# Editing a minibinder against RecX

Target, the regulatory protein RecX: MAFESGKATQGGDGDRPSSRDDAIRLLARREYSRHEIESRLSAKGHAHEDVAACLDALAEQGLQSDERFAEHFVRSRIQRGQGPRKVRAELDQRGVARETATQALEDAEVDWYQLAAETLARRFSGPGDAPKGRAKRERFLAGRGFEFDQIKHALAHAWDAPEDD

Starting binder, 89 residues: MRRRRDDRLVERALKVVAENRELLNRRRLEPGDVVRFDFDVDVDEDRPKPFKVTILVAKLSDGSVLAVVRVYLDDGREVVRELDVDDLR

This is the structural model for those sequences.
Amino acid sequence: MAFESGKATQGGDGDRPSSRDDAIRLLARREYSRHEIESRLSAKGHAHEDVAACLDALAEQGLQSDERFAEHFVRSRIQRGQGPRKVRAELDQRGVARETATQALEDAEVDWYQLAAETLARRFSGPGDAPKGRAKRERFLAGRGFEFDQIKHALAHAWDAPEDD
Amino acid sequence: MRRRRDDRLVERALKVVAENRELLNRRRLEPGDVVRFDFDVDVDEDRPKPFKVTILVAKLSDGSVLAVVRVYLDDGREVVRELDVDDLR
Repeated sequence: MAFESGKATQGGDGDRPSSRDDAIRLLARREYSRHEIESRLSAKGHAHEDVAACLDALAEQGLQSDERFAEHFVRSRIQRGQGPRKVRAELDQRGVARETATQALEDAEVDWYQLAAETLARRFSGPGDAPKGRAKRERFLAGRGFEFDQIKHALAHAWDAPEDD
Repeated sequence: MRRRRDDRLVERALKVVAENRELLNRRRLEPGDVVRFDFDVDVDEDRPKPFKVTILVAKLSDGSVLAVVRVYLDDGREVVRELDVDDLR
């Protein structure tokens, strides 16, 4: 143990990074929702008033944006084969306002019917021979957060011959 | 294969940094300043959309400079590279 490292605590909180520095270090690595940064800064011991003021300033400058976070989040989850109900639920868990989540889903211009069919075809080689096989496929897509009409479309079309492009 | 494509994207992102060096000159920043630049980068003809690149440059309260490039991949992943401040000159 270095001799001087034992003295690092005698100055108190004056040696730790500011809430702004900590937020900037987080935002450099990826987009974050406001709620996520609040949680991380609070966990580091930053006072609530400092965190709120910091995030207000960063949002005003466009350095933190729930709208931009939601856009990137939707894109990432679509690539994982997740449906709109699950993506919306996860955005809500991260503190994104309902209107912001709805706008991000609309702006992504996803063909949810095609996505459901593609996701199903990756997991299952065919439609199955029996009612239990159909139910299993339905449960899988429902668990991925697809809506009923999207699931119905996927069951009808997931194993159709691909169109030439 | 994915690694080779990621390397190509990062190389193109670094070229964007070089083309915009004056915007990234840390001598214009005061402690506490942060700037963000977003670019669309064309890589290949066989892509329908350009890749998005974000450059973030910050001068922290202690005067040190943090500069990163974030490359947003088609599969929703982000590749992040920290820039050497000497390379911004």

The binder lays its strands across a largely helical site. There RecX offers a nonpolar patch (Ile24, Ala28, Leu63), several arginines and the acidic Asp21 and Glu31. All structures and outcomes here come from a prediction model, and real binding could differ.

Each step edits the parent, the best design so far. Edited residues always belong to the binder, and the residues they contact belong to the target.

## Step 1: V34M + V80E

Val34 packs against target Ile24 and Leu63, while Val80 grazes Ala28 and Arg29. What do a longer nonpolar chain and an acid do here?

Prediction: Computed binding is about the same, so the parent stays. Met34 keeps valine's partners, and Glu80 forms a salt bridge with target Arg29 for no net benefit.

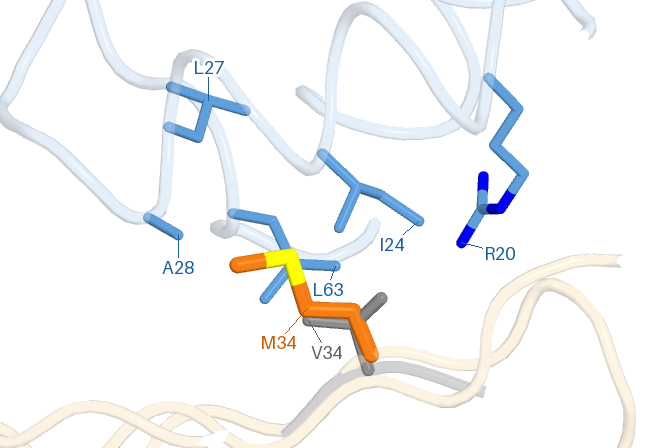
V34M near target Ile24 and Leu63, with the old side chain gray, the new one orange and target residues blue. Only one of the repeated predictions is pictured each time, with dashes for its possible hydrogen bonds; only those that persist from model to model count as bonds in the text.

## Step 2: L56V + R70K

Leu56 rests on target Ala28. Arg70 forms a salt bridge with Glu31, packs against Arg30 and hydrogen-bonds to the backbone of Leu27 and Arg30. How do two conservative edits fare?

Prediction: They roughly tie with the parent and are not kept. Val56 touches target Ala28 and Leu63, while Lys70 only packs against Arg29. Arginine's polar contacts seem dispensable here, unless the added packing compensates.

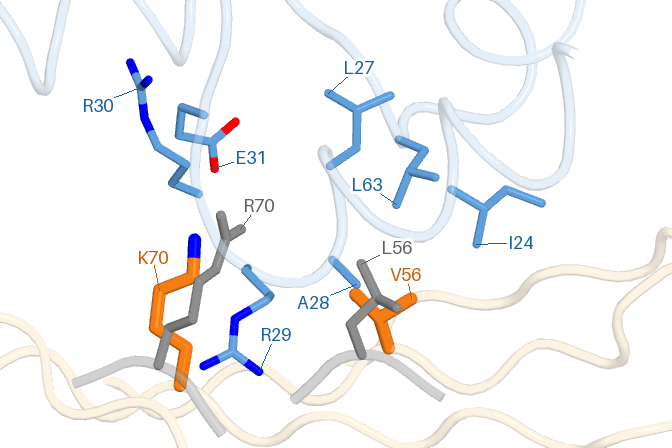
L56V + R70K among target Ala28, Arg29, Glu31 and Leu63.

## Step 3: S61D + D74K

Ser61, in a loop, hydrogen-bonds to target Asp21 through both side chain and backbone. Asp74 just brushes Gln79. What follows from changing the charge at both?

Prediction: The pair is predicted to destabilize the complex and is dropped. Asp61 gains a salt bridge with target Arg20 and a hydrogen bond to Ser18, but sits close to Asp21, where repulsion may outweigh both. Lys74 stays peripheral.

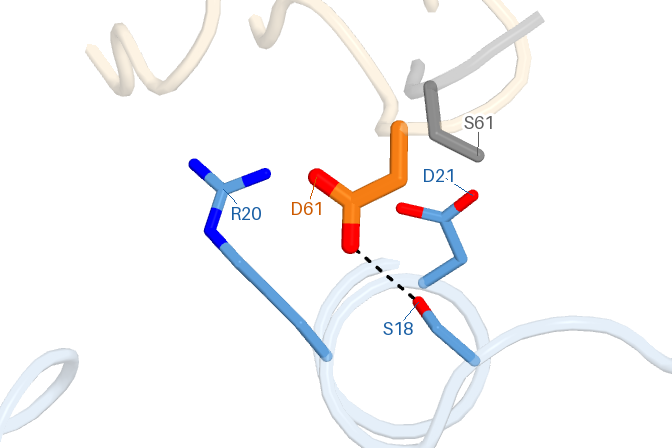
S61D beside target Ser18, Arg20 and Asp21.

## Step 4: R36E + E78S

Arg36 pairs with target Glu31 and packs against the like-charged Arg68. Glu78 lies against Arg30. What happens when one charge is reversed and the other removed?

Prediction: Computed binding goes down, and the parent stands. Glu36 packs only against target Leu63, and Ser78 hardly reaches Arg29. Losing the bridge to Glu31 is a plausible cause, though the lost Arg30 contact may contribute.

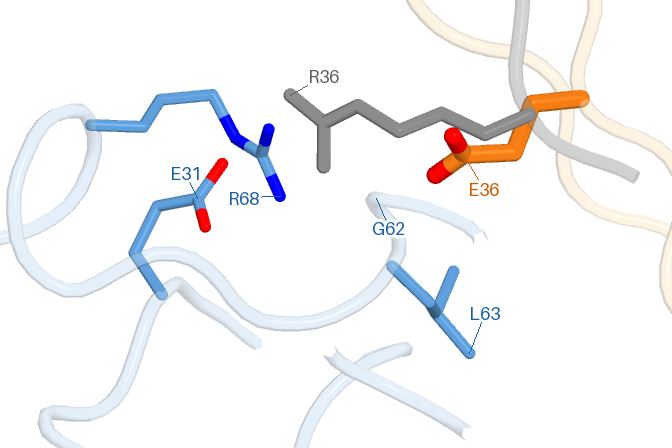
R36E near target Glu31, Leu63 and Arg68.

## Step 5: R36H + L60V

Arg36 reaches target Glu31 and Arg68, and Leu60 packs against Asp21. How do shorter side chains compare?

Prediction: This variant is far inferior by the score and is discarded. Val60 still meets target Asp21, but His36 only skims residues 61 to 63. Histidine probably lacks the reach and steady charge to pair with Glu31.

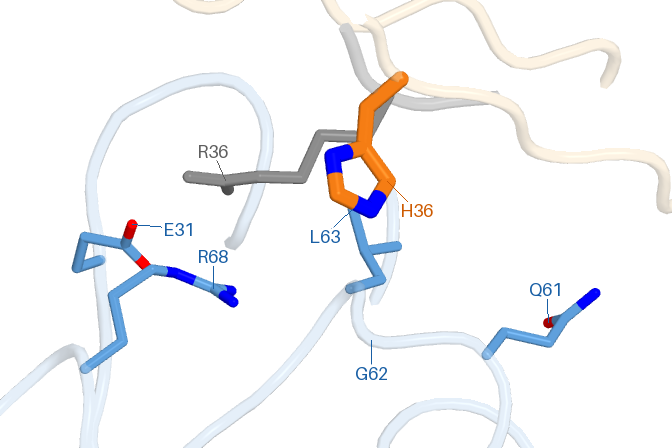
R36H with target Glu31, Gln61, Leu63 and Arg68.

## Step 6: R36Y + R70L

Arg36 and Arg70 both form salt bridges with target Glu31. What if both become uncharged?

Prediction: Predicted binding is much weaker, and neither edit is kept. The binder adopts a different pose, with Tyr36 hydrogen-bonded to the backbone of target Leu27 and Leu70 against Ala28. The two arginines may have helped fix its orientation.

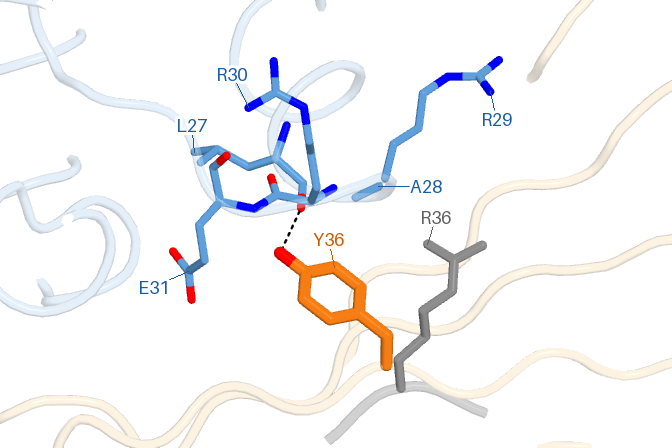
R36Y near target Leu27 through Glu31, with the old binder overlaid on the new pose.

## Step 7: R36E + R70E

The same two partners of target Glu31 now become acids. How does that suit a site carrying both kinds of charge?

Prediction: The reversal is computed to be highly unfavorable and is set aside. No reliable pose emerges. Despite the target's many arginines, two acids facing Glu31 would likely repel it.

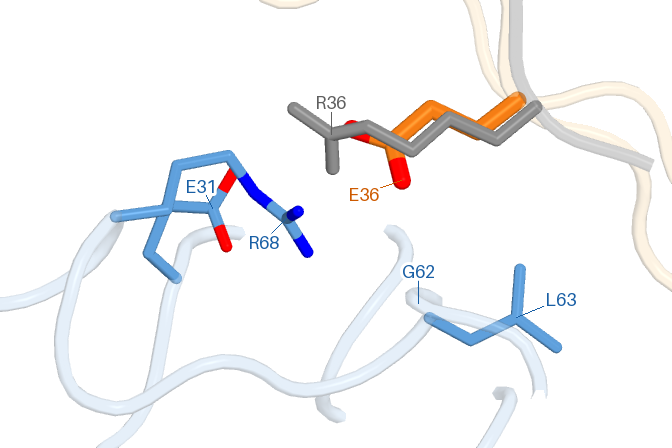
R36E overlaid on the parent's pose, near target Glu31 and Arg68.

## Step 8: E11R + D74R

Glu11, in the binder's first helix, has no lasting target contact, and Asp74 grazes Gln79. Does positive charge matter at these positions?

Prediction: Computed binding holds about level, so the parent remains. Neither arginine finds a new partner. This tolerance at position 74 points toward S61D as the liability in step 3.

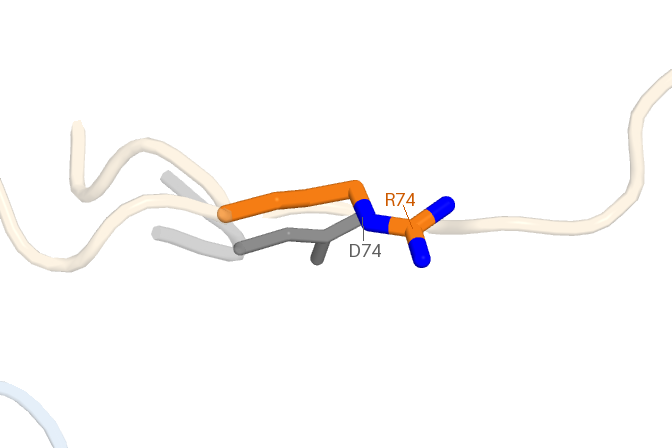
D74R, with no target residue near enough to draw.

## Step 9: L56Y + A58E

Leu56 packs against target Ala28, and Ala58 lightly touches Ile24. What do larger, more polar residues do on this patch?

Prediction: They are predicted to destabilize the complex severely and are dropped. The pose is too uncertain to read contacts from. Tyrosine may crowd the patch, or glutamate may bury an unpaired charge.

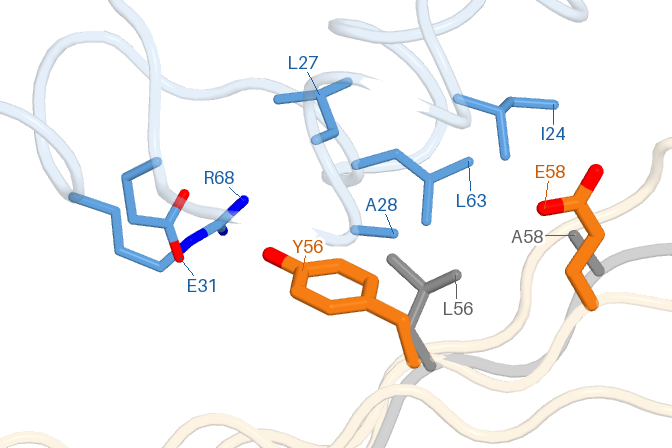
L56Y + A58E overlaid on the parent's pose, near target Ile24, Ala28 and Leu63.

## Step 10: L66V + V68Y

Leu66 lies against target Arg25, and Val68 against Ala28. What comes of shrinking one and enlarging the other?

Prediction: Computed binding falls steeply, leaving the parent in place. Val66 nearly loses target Arg25, while Tyr68 packs against Ala28 and Arg29. The ring may be too bulky for the strand to lie snugly on the helix.

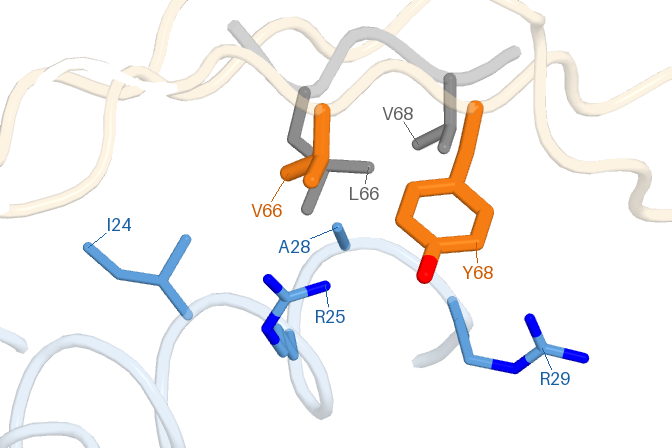
L66V + V68Y facing target Arg25, Ala28 and Arg29.

## Step 11: V34A + Y72I

Val34 touches target Ile24 and Leu63. Tyr72 hydrogen-bonds to Glu31 and packs against His72. What is the effect of trimming both?

Prediction: Predicted binding is stronger, and this becomes the parent. Ala34 keeps only target Leu63, while Ile72 merely brushes His72 and Arg75. The contacts don't explain the gain, though smaller side chains might ease the fit.

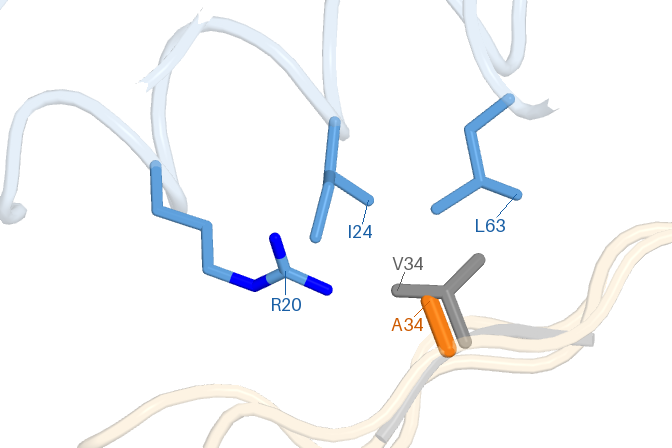
V34A near target Ile24 and Leu63.

## Step 12: R70L + D75I

Arg70 engages target Glu31, Arg30 and the Leu27 backbone, while Asp75 skims Gln79. How do nonpolar replacements fare?

Prediction: The result is inferior by the score and is not carried forward. Leu70 only grazes target residues 27 to 30, and Ile75 stays marginal. Since lysine was tolerated in step 2, position 70 may need a long, positive side chain more than any particular bond.

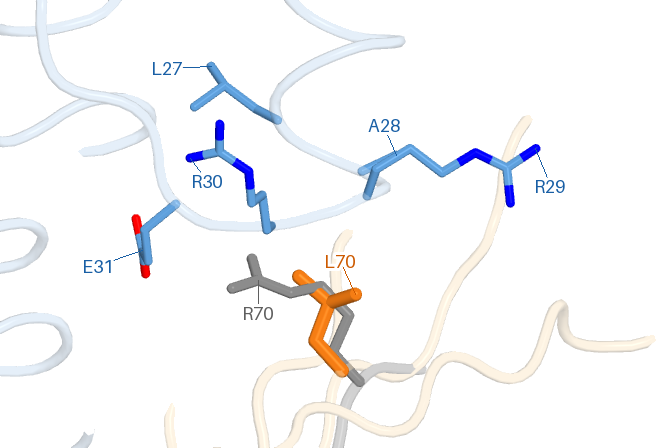
R70L alongside target Leu27, Arg30 and Glu31.

## Step 13: V43W + F51Y

Neither Val43, in a loop, nor Phe51, on the second strand, touches the target consistently. What do a tryptophan and a tyrosine change?

Prediction: Together they are predicted to stabilize the complex, giving a new parent. Neither makes a steady contact. Binder Leu66 picks up target Ala28, while binder Glu82 loses a salt bridge to Arg29. The benefit may be indirect, through the binder's own fold.

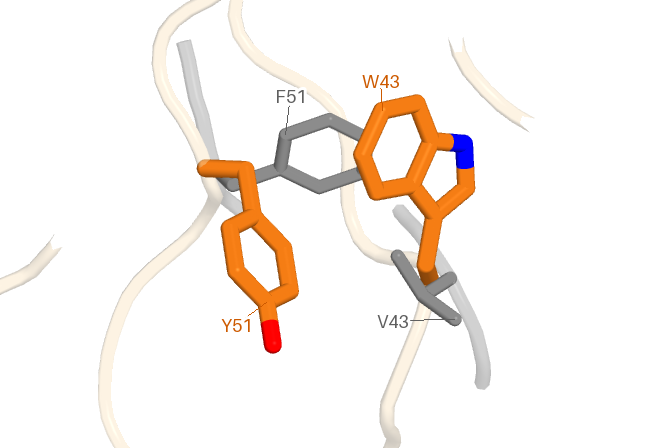
V43W + F51Y, with no target residue within drawing range.

## Step 14: A34V + D74L

Ala34 packs against target Leu63, and Asp74 lightly touches Arg75 and Gln79. What happens when valine returns alongside a leucine in the loop?

Prediction: The pair is computed to be unfavorable and is dropped. Val34 regains target Ile24, but binder Ala58 loses it, and binder Leu66 loses Ala28. Valine may prop the strands away, although Leu74, which only brushes Arg75, could share the blame.

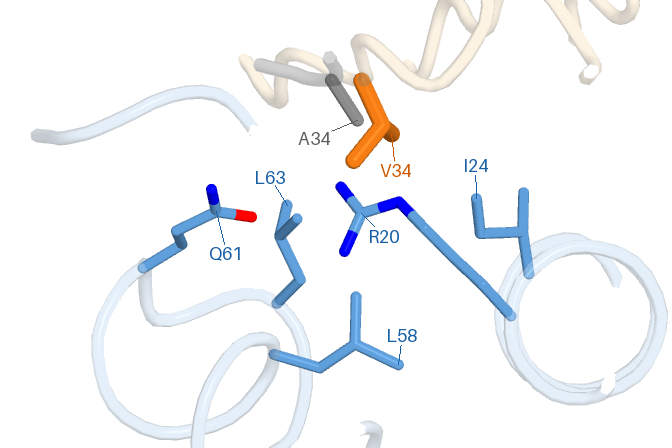
A34V near target Ile24, Gln61 and Leu63.

## Step 15: D75V + E78R

Asp75 now makes a backbone hydrogen bond with target Ser76 and packs against Gln79. Glu78 rests on Arg30. Does replacing both acids matter?

Prediction: Predicted binding hardly moves, and the parent stays. Val75 makes a backbone hydrogen bond with target Arg80, and Arg78 packs against Arg30 despite their like charges. Neither acid appears essential.

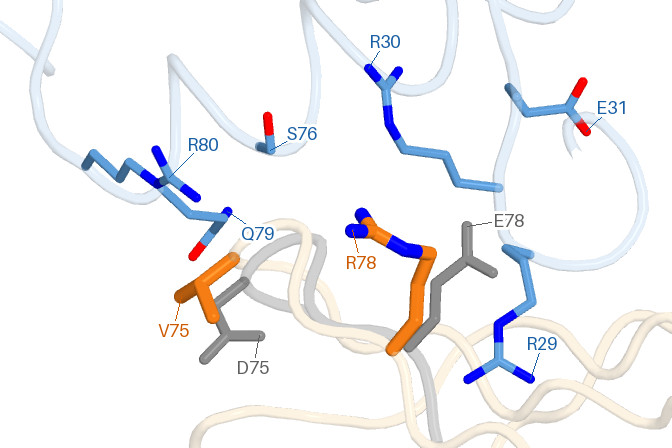
D75V + E78R with target Arg30, Ser76, Gln79 and Arg80.

## Step 16: L60F + A67P

Leu60 meets target Asp21, while Ala67 has no steady contact. What do an aromatic ring and a proline bring?

Prediction: The variant is about equal by the score and is not adopted. Phe60 spreads over target Asp21, Ile24 and Arg25, but binder Ala58 and Leu66 lose Ile24 and Arg25, so packing seems merely redistributed. Pro67 gains no partner.

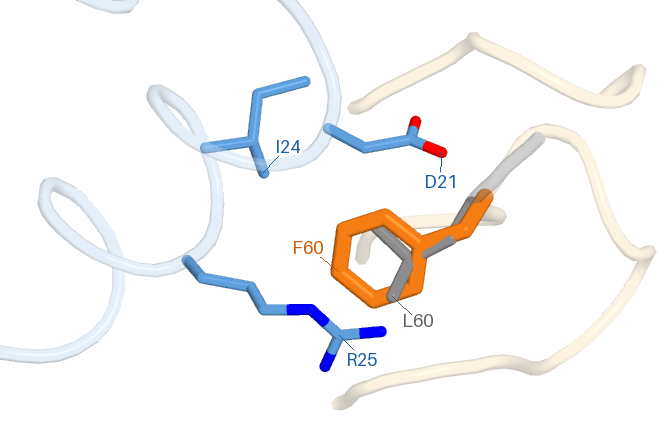
L60F against target Asp21, Ile24 and Arg25.

## Step 17: V35K + K52Q

Val35 grazes target Leu63, and Lys52 forms a salt bridge with Glu71. What results from adding a lysine at one position and removing it at the other?

Prediction: Computed binding goes up, and both edits are kept. Lys35 and Gln52 only skim target Leu63 and His72, respectively. The pose shifts, however, and binder Tyr51 now hydrogen-bonds to His72 and packs against it and Arg75, which may repay the lost bridge.

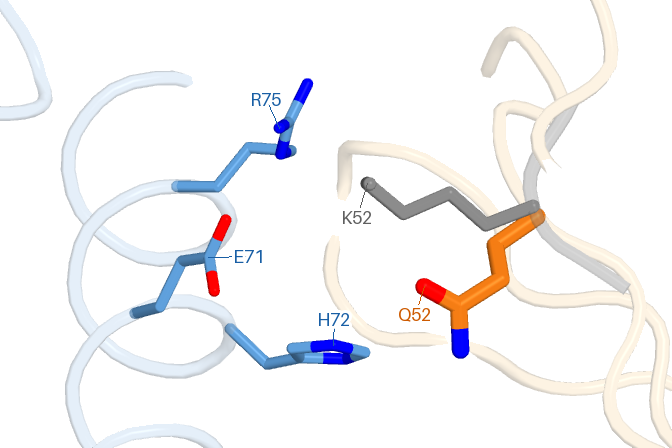
K52Q near target Glu71, His72 and Arg75.

## Step 18: L60H + G76E

Leu60 packs against target Asp21, and Gly76 lies just within reach of Ser76 and Arg80. How do two polar side chains fare?

Prediction: Predicted binding is weaker, so the parent stands. His60 hydrogen-bonds to target Asp21, and Glu76 pairs with Arg77. But the pose shifts and binder Tyr51 loses His72 and Arg75, perhaps costing more than the new bonds supply.

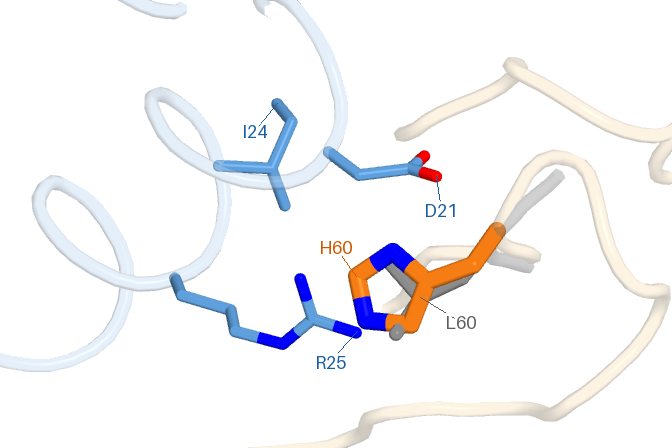
L60H beside target Asp21, Ile24 and Arg25.

## The final design

The best design, from step 17, carries V34A + V35K + V43W + F51Y + K52Q + Y72I. It is far superior to the start by the score, with a confidently predicted interface.

Final sequence: MRRRRDDRLVERALKVVAENRELLNRRRLEPGDAKRFDFDVDWDEDRPKPYQVTILVAKLSDGSVLAVVRVILDDGREVVRELDVDDLR

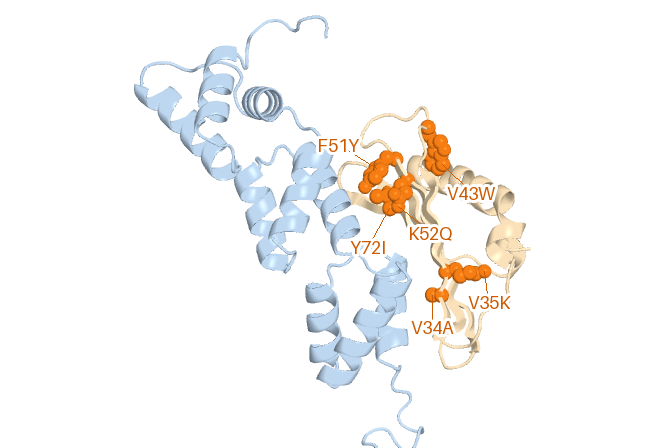
The final complex, with the target pale blue, the binder pale orange and side chains that differ from the start as orange spheres.

## What RecX wants from a binder

Edits came in pairs, so single-position preferences are inferences. The predictions favor positive side chains facing target Glu31. Every variant replacing binder Arg36 does worse, while position 70 accepts arginine or lysine. Acidic or uncharged replacements at either are best avoided.

Over target Ala28 and Leu63, they favor compact nonpolar residues: alanine at binder position 34, leucine or valine at 56, and valine at 68, with Leu66 reaching target Arg25. Variants with tyrosine at 56 or 68, the former paired with an acid at 58, fare much worse.

Near target Asp21, they favor leucine or phenylalanine at binder position 60 and a neutral hydrogen-bonding serine at 61, rather than another acid. Binder Gly32 adds a backbone hydrogen bond to target Arg20.

On the other flank, the favored design sets binder Tyr51 against target His72 and Arg75, with Ile72 also on His72, while binder positions 75 and 78 tolerate changes in charge. Extra salt bridges at the rim bring no predicted gain in these pairings, so preserving the central fit looks more useful than adding them.